The target was an SCP-2 sterol transfer family protein from Pseudomonadota.

Target sequence: MPTFIDTLKLRLLLAASMPLMRRAEARSERFRAMLHEESFVLQIRTRDGAGGYYELRDGTLRLRGGIHARPDLTQHWERSRDAVKVMLSRDETDMLRAVEAGQCRMQGRFAVALWFNEAMKIARPH

Starting antibody Fv, with VH and VL each numbered sequentially: VH: QVQLVQSGAEVKKPGSSVKVSCKASGGSIYYYVISWVRQAPGQGLEYLGWIIVYLDYTKYNEKFKGRVTITADKSTSTAYMELSSLRSEDTAVYYCARGENPFTLGSDEIDYWGQGTMVTVSS VL: DVVMTQSPLSLPVTLGQPASISCRSSQSVVDRDGYNNLYWFQQRPGQSPRRLIYKASNRASGVPDRFSGSGSGTDFTLKISRVEAEDVGVYYCMQGLQFPFTFGQGTKLEIK

Predicted starting complex, target first:
């Protein structure tokens, strides 16, 4: 049952990120500029069965379920709870610590992770 | 195309320091990893460390801890490697490389390398 | 540090013939997801290194089909199916699992 709760928390957090980023788009010129600086698929996967992917295309960011055929970056998390902890952290080096601790492995274009970190810094409630 | 252009060759005395620059043109280093690798004459390659420019976050080979400092200037797209307390064993060609991922190196994106900077340490 | 051992260190080859280079790591380079964190680099005379193979068997962009990588765990092989004049240089394996990333001694490929 802990695994189910952890996967649910991650799914809810991913879903909640979208209204936050839409609000940031409405309120931040920097965020609007960032949406046009990149194009990517960011795949999130967990070994305990959660995940989804963000797709940034033509200035529009979408969140979708499942596994994309050709992601630009895949984050492989050991547990959904590790992903939640890092996504909620305000220490932007915690992503790197998670990789060093073996909680996450990142395959592909790491710039996507850095873009997403910057986007979430702008989008977070204070 | 991204090009990494390094500063010119240097001759140094033991005990001094050297600072090698690595300037990117045709692209940015901001969201990328800049790695530093050296090659002593007739020898293999040896990793010094890397920097994630966006985070100003560095990782150093413990062999060089305390002697190597890696920095970057985001506005000029230039990375720097400074090696202090130079010894004759530090005579090598020093390379910078822009990579996409500091942890896995695994992608089919093009790896970009600087031309190398010869550093000679002699009395 | 993970020690990488290549053999042979010198490899004279007749043009058009195959070449094979062996690399052994002092410990496994397989990550939790089953990927072999083993890389092959080529350094032509007077040039910077370039990546040939990543994750043991995947050719980097622009690398000819005659290059192939194989192996797992601690034992890895780079093969060139038909050596061409442009293949002269030094070949290095590298492990990318544990920082500092470490290279083999190099294998000098020459045309005899």
């Amino acid at each position: 049952m802990p695994t189910f709760i952890d996967t649910l928390k991650l799914r809810l957090l991913l879903a909640a990120s979208m209204p936050l980023m839409r609000r940031a788009e409405a309120r931040s010129e920097r965020f609007r500029a960032m949406l046009h600086e990149e194009s990517f698929v960011l795949q999130i996967r967990t070994r305990d069965g959660a995940g989804g992917y963000y797709e940034l295309r033509d200035g529009t960011l979408r969140l979708r379920g499942g596994i994309h055929a050709r992601p630009d970056l895949t984050q492989h998390w050991e547990r959904s709870r590790d992903a939640v902890k890092v996504m909620l952290s305000r220490d932007e080096t915690d992503m790197l610590r998670a990789v060093e601790a073996g909680q996450c492995r990142m395959q592909g274009r790491f710039a996507v992770a850095l873009w997403f970190n910057e986007a979430m810094k702008i989008a977070r409630p204070h | 195309q991204v090009q990494l252009v390094q500063s010119g060759a240097e001759v140094k005395k033991p005990g001094s320091s050297v600072k090698v620059s690595c300037k990117a043109s045709g692209g940015s280093i901001y969201y990328y990893v800049i790695s530093w690798v050296r090659q002593a004459p007739g020898q293999g390659l040896e990793y010094l460390g890397w920097i994630i420019v966006y985070l100003d976050y560095t990782k150093y080979n413990e062999k060089f801890k305390g002697r190597v400092t890696i920095t970057a200037d985001k506005s000029t797209s230039t990375a720097y490697m400074e090696l202090s307390s130079l010894r004759s064993e530090d005579t090598a060609v020093y390379y910078c490389a822009r990579g996409e991922n500091p942890f896995t190196l695994g992608s089919d994106e093009i790896d970009y390398w600087g031309q190398g900077t010869m550093v000679t340490v002699s009395s | 540090d993970v020690v990488m051992t290549q053999s042979p260190l010198s490899l004279p080859v007749t043009l058009g013939q195959p070449a094979s280079i062996s690399c052994r790591s002092s410990q496994s380079v397989v990550d939790r997801d089953g990927y072999n964190n083993l890389y092959w680099f080529q350094q032509r005379p007077g040039q910077s290194p370039r990546r040939l193979i990543y994750k043991a068997s995947n050719r980097a962009s622009g690398v000819p089909d005659r290059f192939s990588g194989s192996g797992s765990g601690t034992d890895f092989t780079l093969k060139i199916s038909r050596v061409e004049a442009e293949d002269v240089g030094v070949y290095y394996c590298m492990q990318g699992l544990q920082f500092p990333f470490t290279f083999g001694q190099g294998t000098k490929l020459e045309i005899k």

Every structure and effect described here was computed by prediction rather than measured.

## Variant 1: VH Leu105Thr

In the VH Leu105Thr variant, the binder's predicted hold on the target was stronger. The CDR-H3 leucine had made no consistent contact, whereas threonine formed a backbone-to-backbone hydrogen bond with target Met106. Since that bond needed no side-chain atoms, the smaller, β-branched residue probably helped by favoring a suitable loop shape.

VH Thr104 and Phe103 also settled against target Met106 and Glu100, respectively, and VH Tyr31 gained a hydrogen bond to target Arg30. VH Tyr57 lost its bond to target Glu100, and VL Arg32 its packing against target Glu78. This variant became the parent.

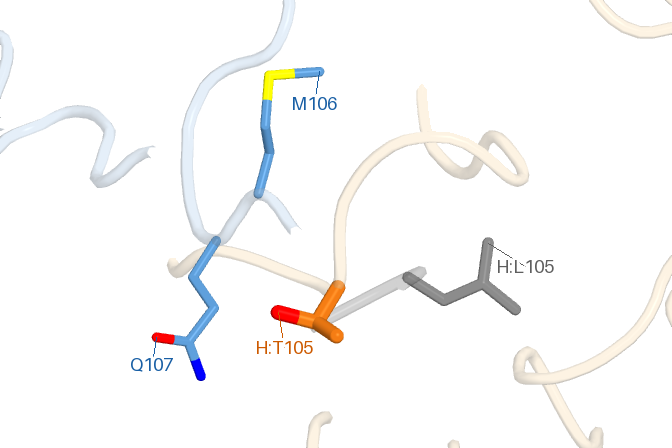
VH Leu105Thr beside target Met106 and Gln107, with the old side chain gray, the new one orange and target residues blue. The close-ups each come from a single predicted structure, whose polar contacts are dashed; some don't hold up in repeat predictions, and the text doesn't count them.

## Variant 2: VH Ile52Leu

With VH Ile52Leu, predicted affinity fell below the parent's. Both isomers reached target Leu96, Phe110 and Leu114 from CDR-H2, but other contacts disappeared: VH Val33 with target Phe110, VH Phe103 with target Glu100, and VH Tyr31 with target Arg30. Moving the side-chain branch may have disturbed a close fit. Isoleucine was kept.

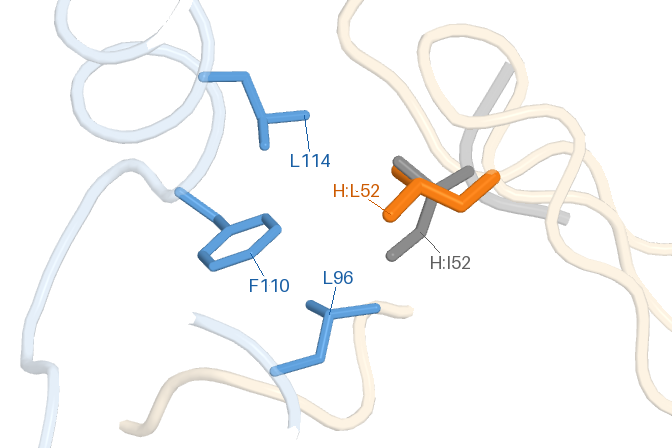
VH Ile52Leu with target Leu96, Phe110 and Leu114.

## Variant 3: VH Leu55Arg

Following VH Leu55Arg, the complex showed severely impaired predicted binding. The CDR-H2 leucine had rested against target Glu92 and Leu96. The variant could not be placed reliably, leaving its contacts unknown. A long, charged side chain may have suited the nonpolar surface poorly, despite the nearby glutamate. The parent stood.

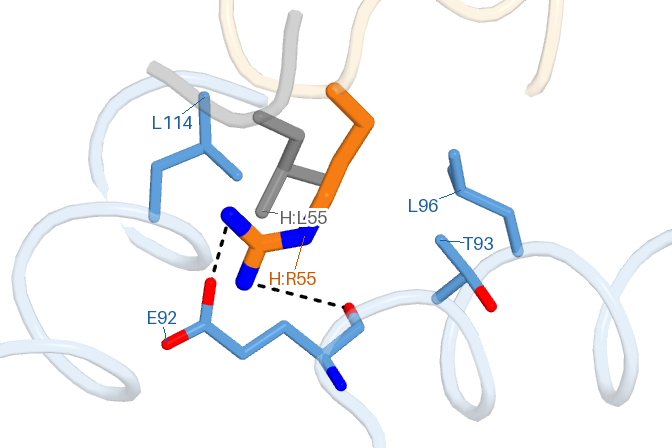
VH Leu55Arg with target Glu92, Thr93, Leu96 and Leu114.

## Variant 4: VH Val33Tyr

In the VH Val33Tyr variant, the modelled hold was much weaker. Valine in CDR-H1 had touched target Phe110, while tyrosine found no lasting partner. The site probably lacked room for an aromatic ring, and the swap was dropped.

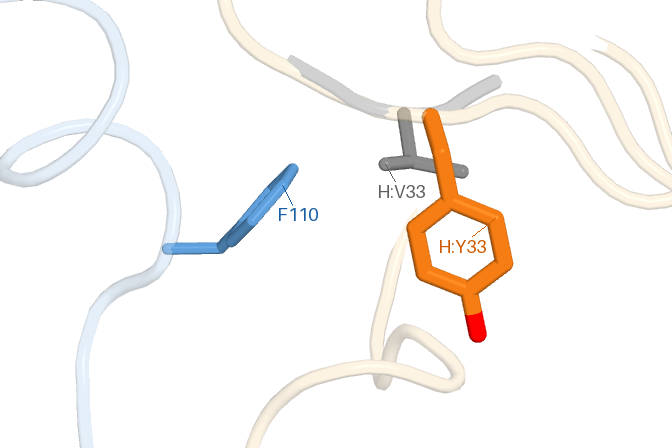
VH Val33Tyr with target Phe110.

## Variant 5: VL Arg32Lys

VL Arg32Lys roughly retained the parent's predicted affinity. The CDR-L1 arginine had formed a salt bridge with target Glu78 and a hydrogen bond to the backbone of target Gly102, while lying against the like-charged target Arg105. Lysine kept only the packing against that arginine, and VH Phe103 lost contact with target Glu100. Reduced repulsion may have offset the missing bonds. The swap was not adopted.

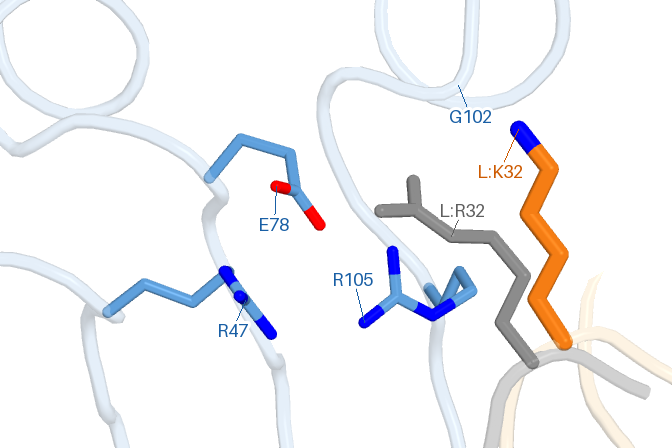
VL Arg32Lys with target Arg47, Glu78, Gly102 and Arg105.

## Variant 6: VL Tyr35Trp

Following VL Tyr35Trp, computed binding was essentially unchanged. Tyrosine in CDR-L1 had leaned on target Gln107, which tryptophan only grazed, and VH Tyr31 lost its hydrogen bond to target Arg30. Neither interaction appeared decisive, and tyrosine stayed.

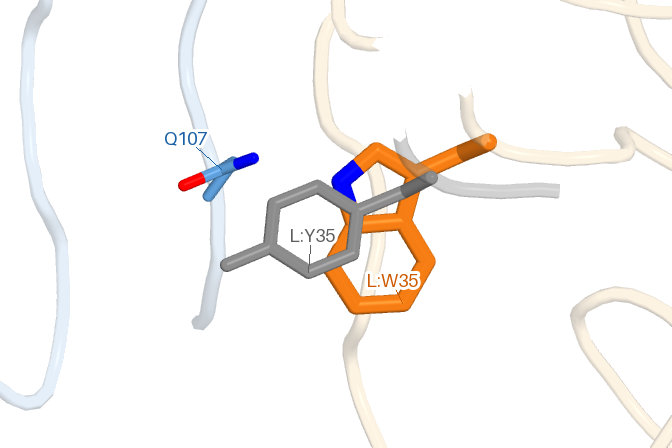
VL Tyr35Trp with target Gln107.

## Variant 7: VH Tyr54Lys

In the VH Tyr54Lys variant, the binder was predicted to hold the target more tightly. The CDR-H2 tyrosine had packed against target Leu114 and Glu118 and hydrogen-bonded to target Asn117 and Glu118. Lysine preserved the packing and the bond to the asparagine, and formed salt bridges with target Glu92 and Glu118.

Its methylene chain apparently replaced the ring's nonpolar surface while its charged tip complemented both carboxylates. Nearby, VH Tyr30 gained a hydrogen bond to target Glu118, and VH Leu55 reached target Leu114. This variant, which also carried VH Thr105, became the parent.

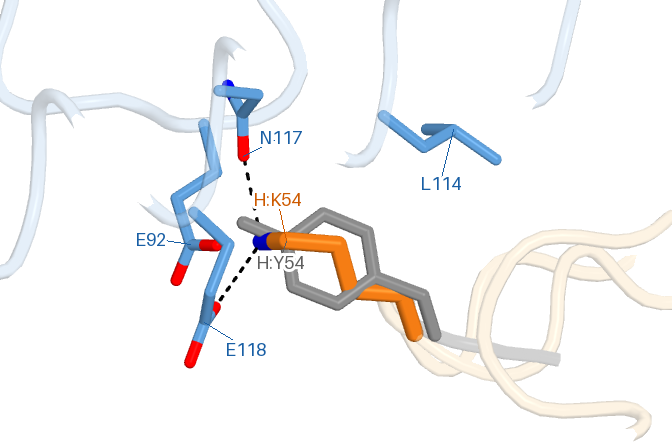
VH Tyr54Lys with target Glu92, Leu114, Asn117 and Glu118.

## Variant 8: VH Ile52Leu

Repeated on the new parent, VH Ile52Leu again diminished predicted affinity. Leucine still met target Leu96, Phe110 and Leu114, and VH Thr104 gained a hydrogen bond to the backbone of target Met106. However, VH Val33 once more parted from target Phe110. The recurring loss suggested that isoleucine's shape helped its neighbor pack, and the swap was discarded.

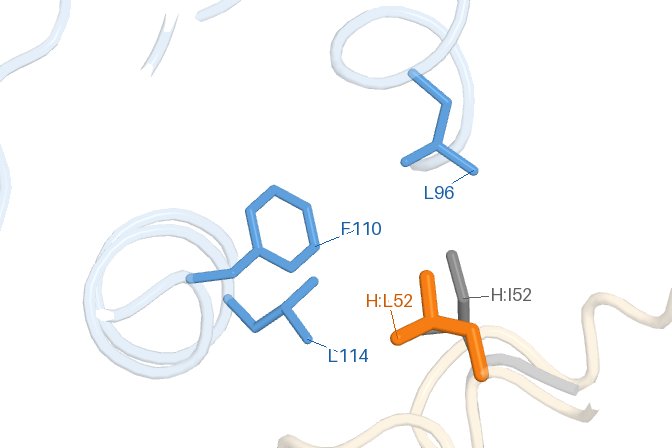
VH Ile52Leu shown beside target Leu96, Phe110 and Leu114.

## Variant 9: VH Tyr31Ile

Following VH Tyr31Ile, the complex showed impaired modelled binding. Isoleucine preserved the CDR-H1 contacts with target Leu114 and Trp115, but lost tyrosine's packing against target Ala111 and its hydrogen bond to target Arg30. That bond had vanished without evident cost in variant 6, so the ring's broader coverage may have mattered more. Tyrosine was kept.

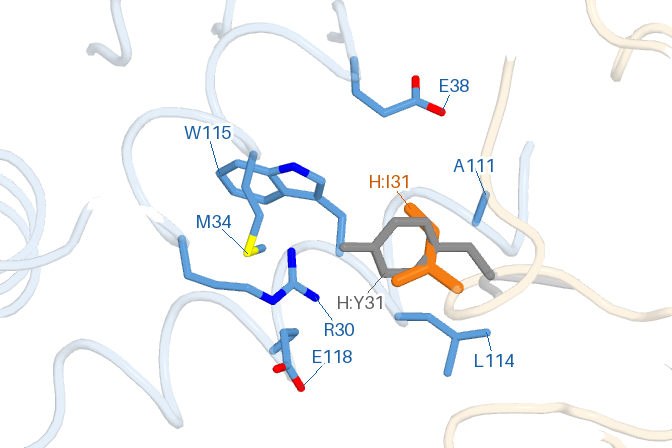
VH Tyr31Ile with nearby target residues, including Arg30, Ala111, Leu114 and Trp115.

## Variant 10: VL Gly96Ser

In the VL Gly96Ser variant, the predicted hold was about the same. Neither residue consistently engaged the target from this CDR-L3 position, so the added hydroxyl had no apparent role at the interface. Glycine remained.

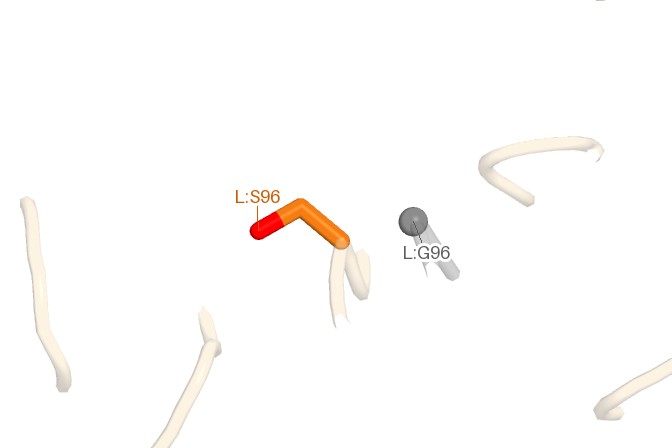
VL Gly96Ser, with no target residue close enough to draw.

## Variant 11: VH Ile34Val

With VH Ile34Val, computed affinity stayed near the parent's. Neither CDR-H1 side chain had a stable target contact. VH Ser107 ceased touching target Gly108, apparently at little cost. The swap was not carried forward.

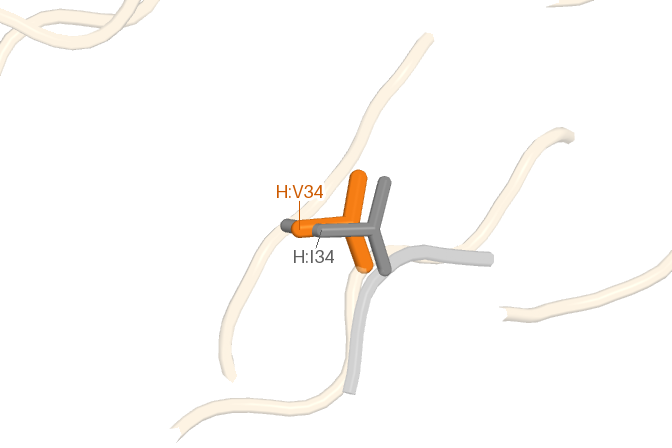
VH Ile34Val, with no target residue within drawing range.

## Variant 12: VL Leu97Lys

Following VL Leu97Lys, predicted binding hardly changed. Like leucine, the CDR-L3 lysine made no persistent target contact, and its charge found no acidic partner across the interface. The parent was retained.

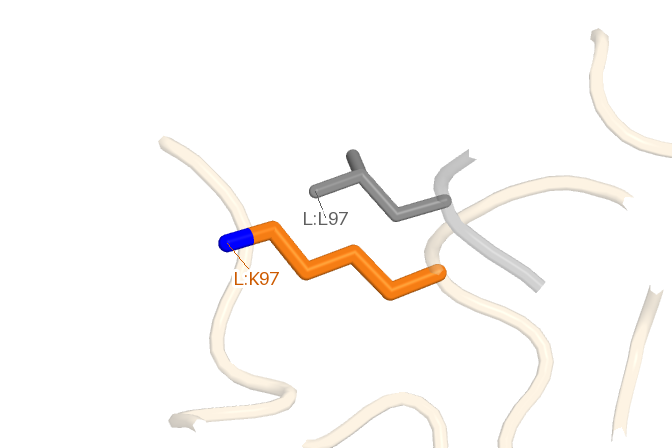
VL Leu97Lys, with no target residue near enough to show.

## Variant 13: VH Phe103Ile

In the VH Phe103Ile variant, the modelled hold was comparable to the parent's. The CDR-H3 phenylalanine had covered target Leu96, Val99, Glu100 and Phe110, of which isoleucine reached only Leu96 and Phe110. VL Asp33 shifted its packing from target Arg105 to Gln107, and VH Ser107 left target Gly108. The two surviving hydrophobic contacts seemed sufficient, although the swap was not adopted.

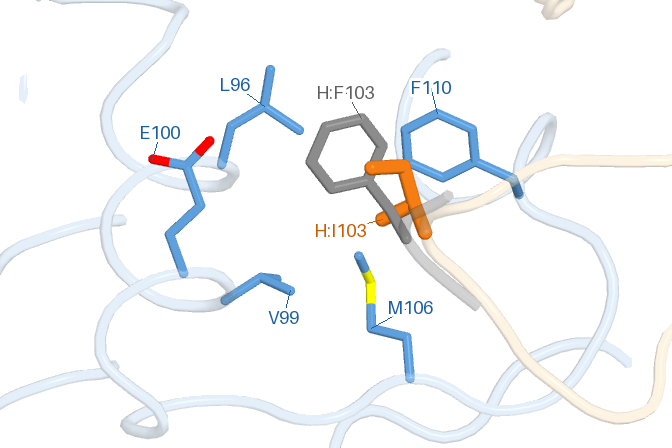
VH Phe103Ile with target Leu96, Val99, Glu100, Met106 and Phe110.

## Variant 14: VH Ile52Glu

With VH Ile52Glu, predicted affinity fell far below the parent's. Glutamate kept isoleucine's contacts with target Leu96 and Leu114, but both it and VH Val33 lost target Phe110. VH Tyr30 also lost its bond to target Glu118, and VH Ser107 its contact with target Gly108. New hydrogen bonds from VH Thr104 and Thr105 to the backbone of target Met106 did not compensate. Stripping water from a carboxylate against a hydrophobic patch was probably costly, and isoleucine stayed.

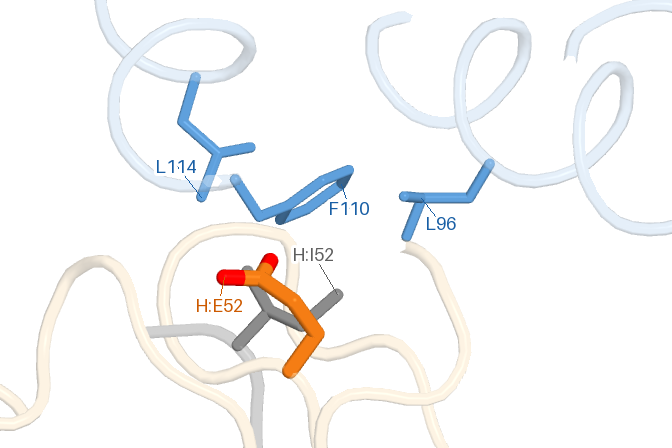
VH Ile52Glu with target Leu96, Phe110 and Leu114.

## The final design and the target's preferences

Variant 7, carrying VH Leu105Thr + VH Tyr54Lys, was the best design overall. It was predicted to bind far better than the starting Fv, through a confidently modelled interface.

Final sequence: VH: QVQLVQSGAEVKKPGSSVKVSCKASGGSIYYYVISWVRQAPGQGLEYLGWIIVKLDYTKYNEKFKGRVTITADKSTSTAYMELSSLRSEDTAVYYCARGENPFTTGSDEIDYWGQGTMVTVSS VL: DVVMTQSPLSLPVTLGQPASISCRSSQSVVDRDGYNNLYWFQQRPGQSPRRLIYKASNRASGVPDRFSGSGSGTDFTLKISRVEAEDVGVYYCMQGLQFPFTFGQGTKLEIK

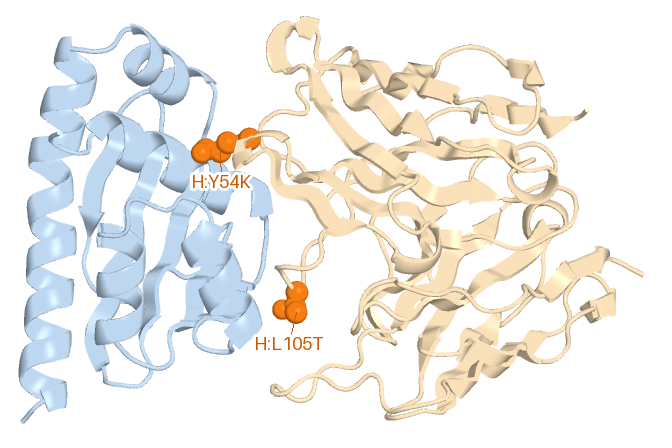
The final complex, with the target pale blue, the binder pale orange, and the side chains from VH Leu105Thr + VH Tyr54Lys as orange spheres.

The predictions favored close nonpolar packing over target Leu96, Phe110 and Leu114, supplied by VH. They preferred a compact valine at VH 33, isoleucine at VH 52, leucine at VH 55 and tyrosine's broad ring at VH 31, while VH 103 accepted phenylalanine or isoleucine. Around this patch, they favored lysine at VH 54, between target Glu92 and Glu118, and threonine at VH 105, where the backbone paired with target Met106.

The changes they disfavored were charge at VH 52 or 55, bulk at VH 33, altered branching at VH 52 and loss of the ring at VH 31. The VL swaps tried, like VH Ile34Val, made little predicted difference.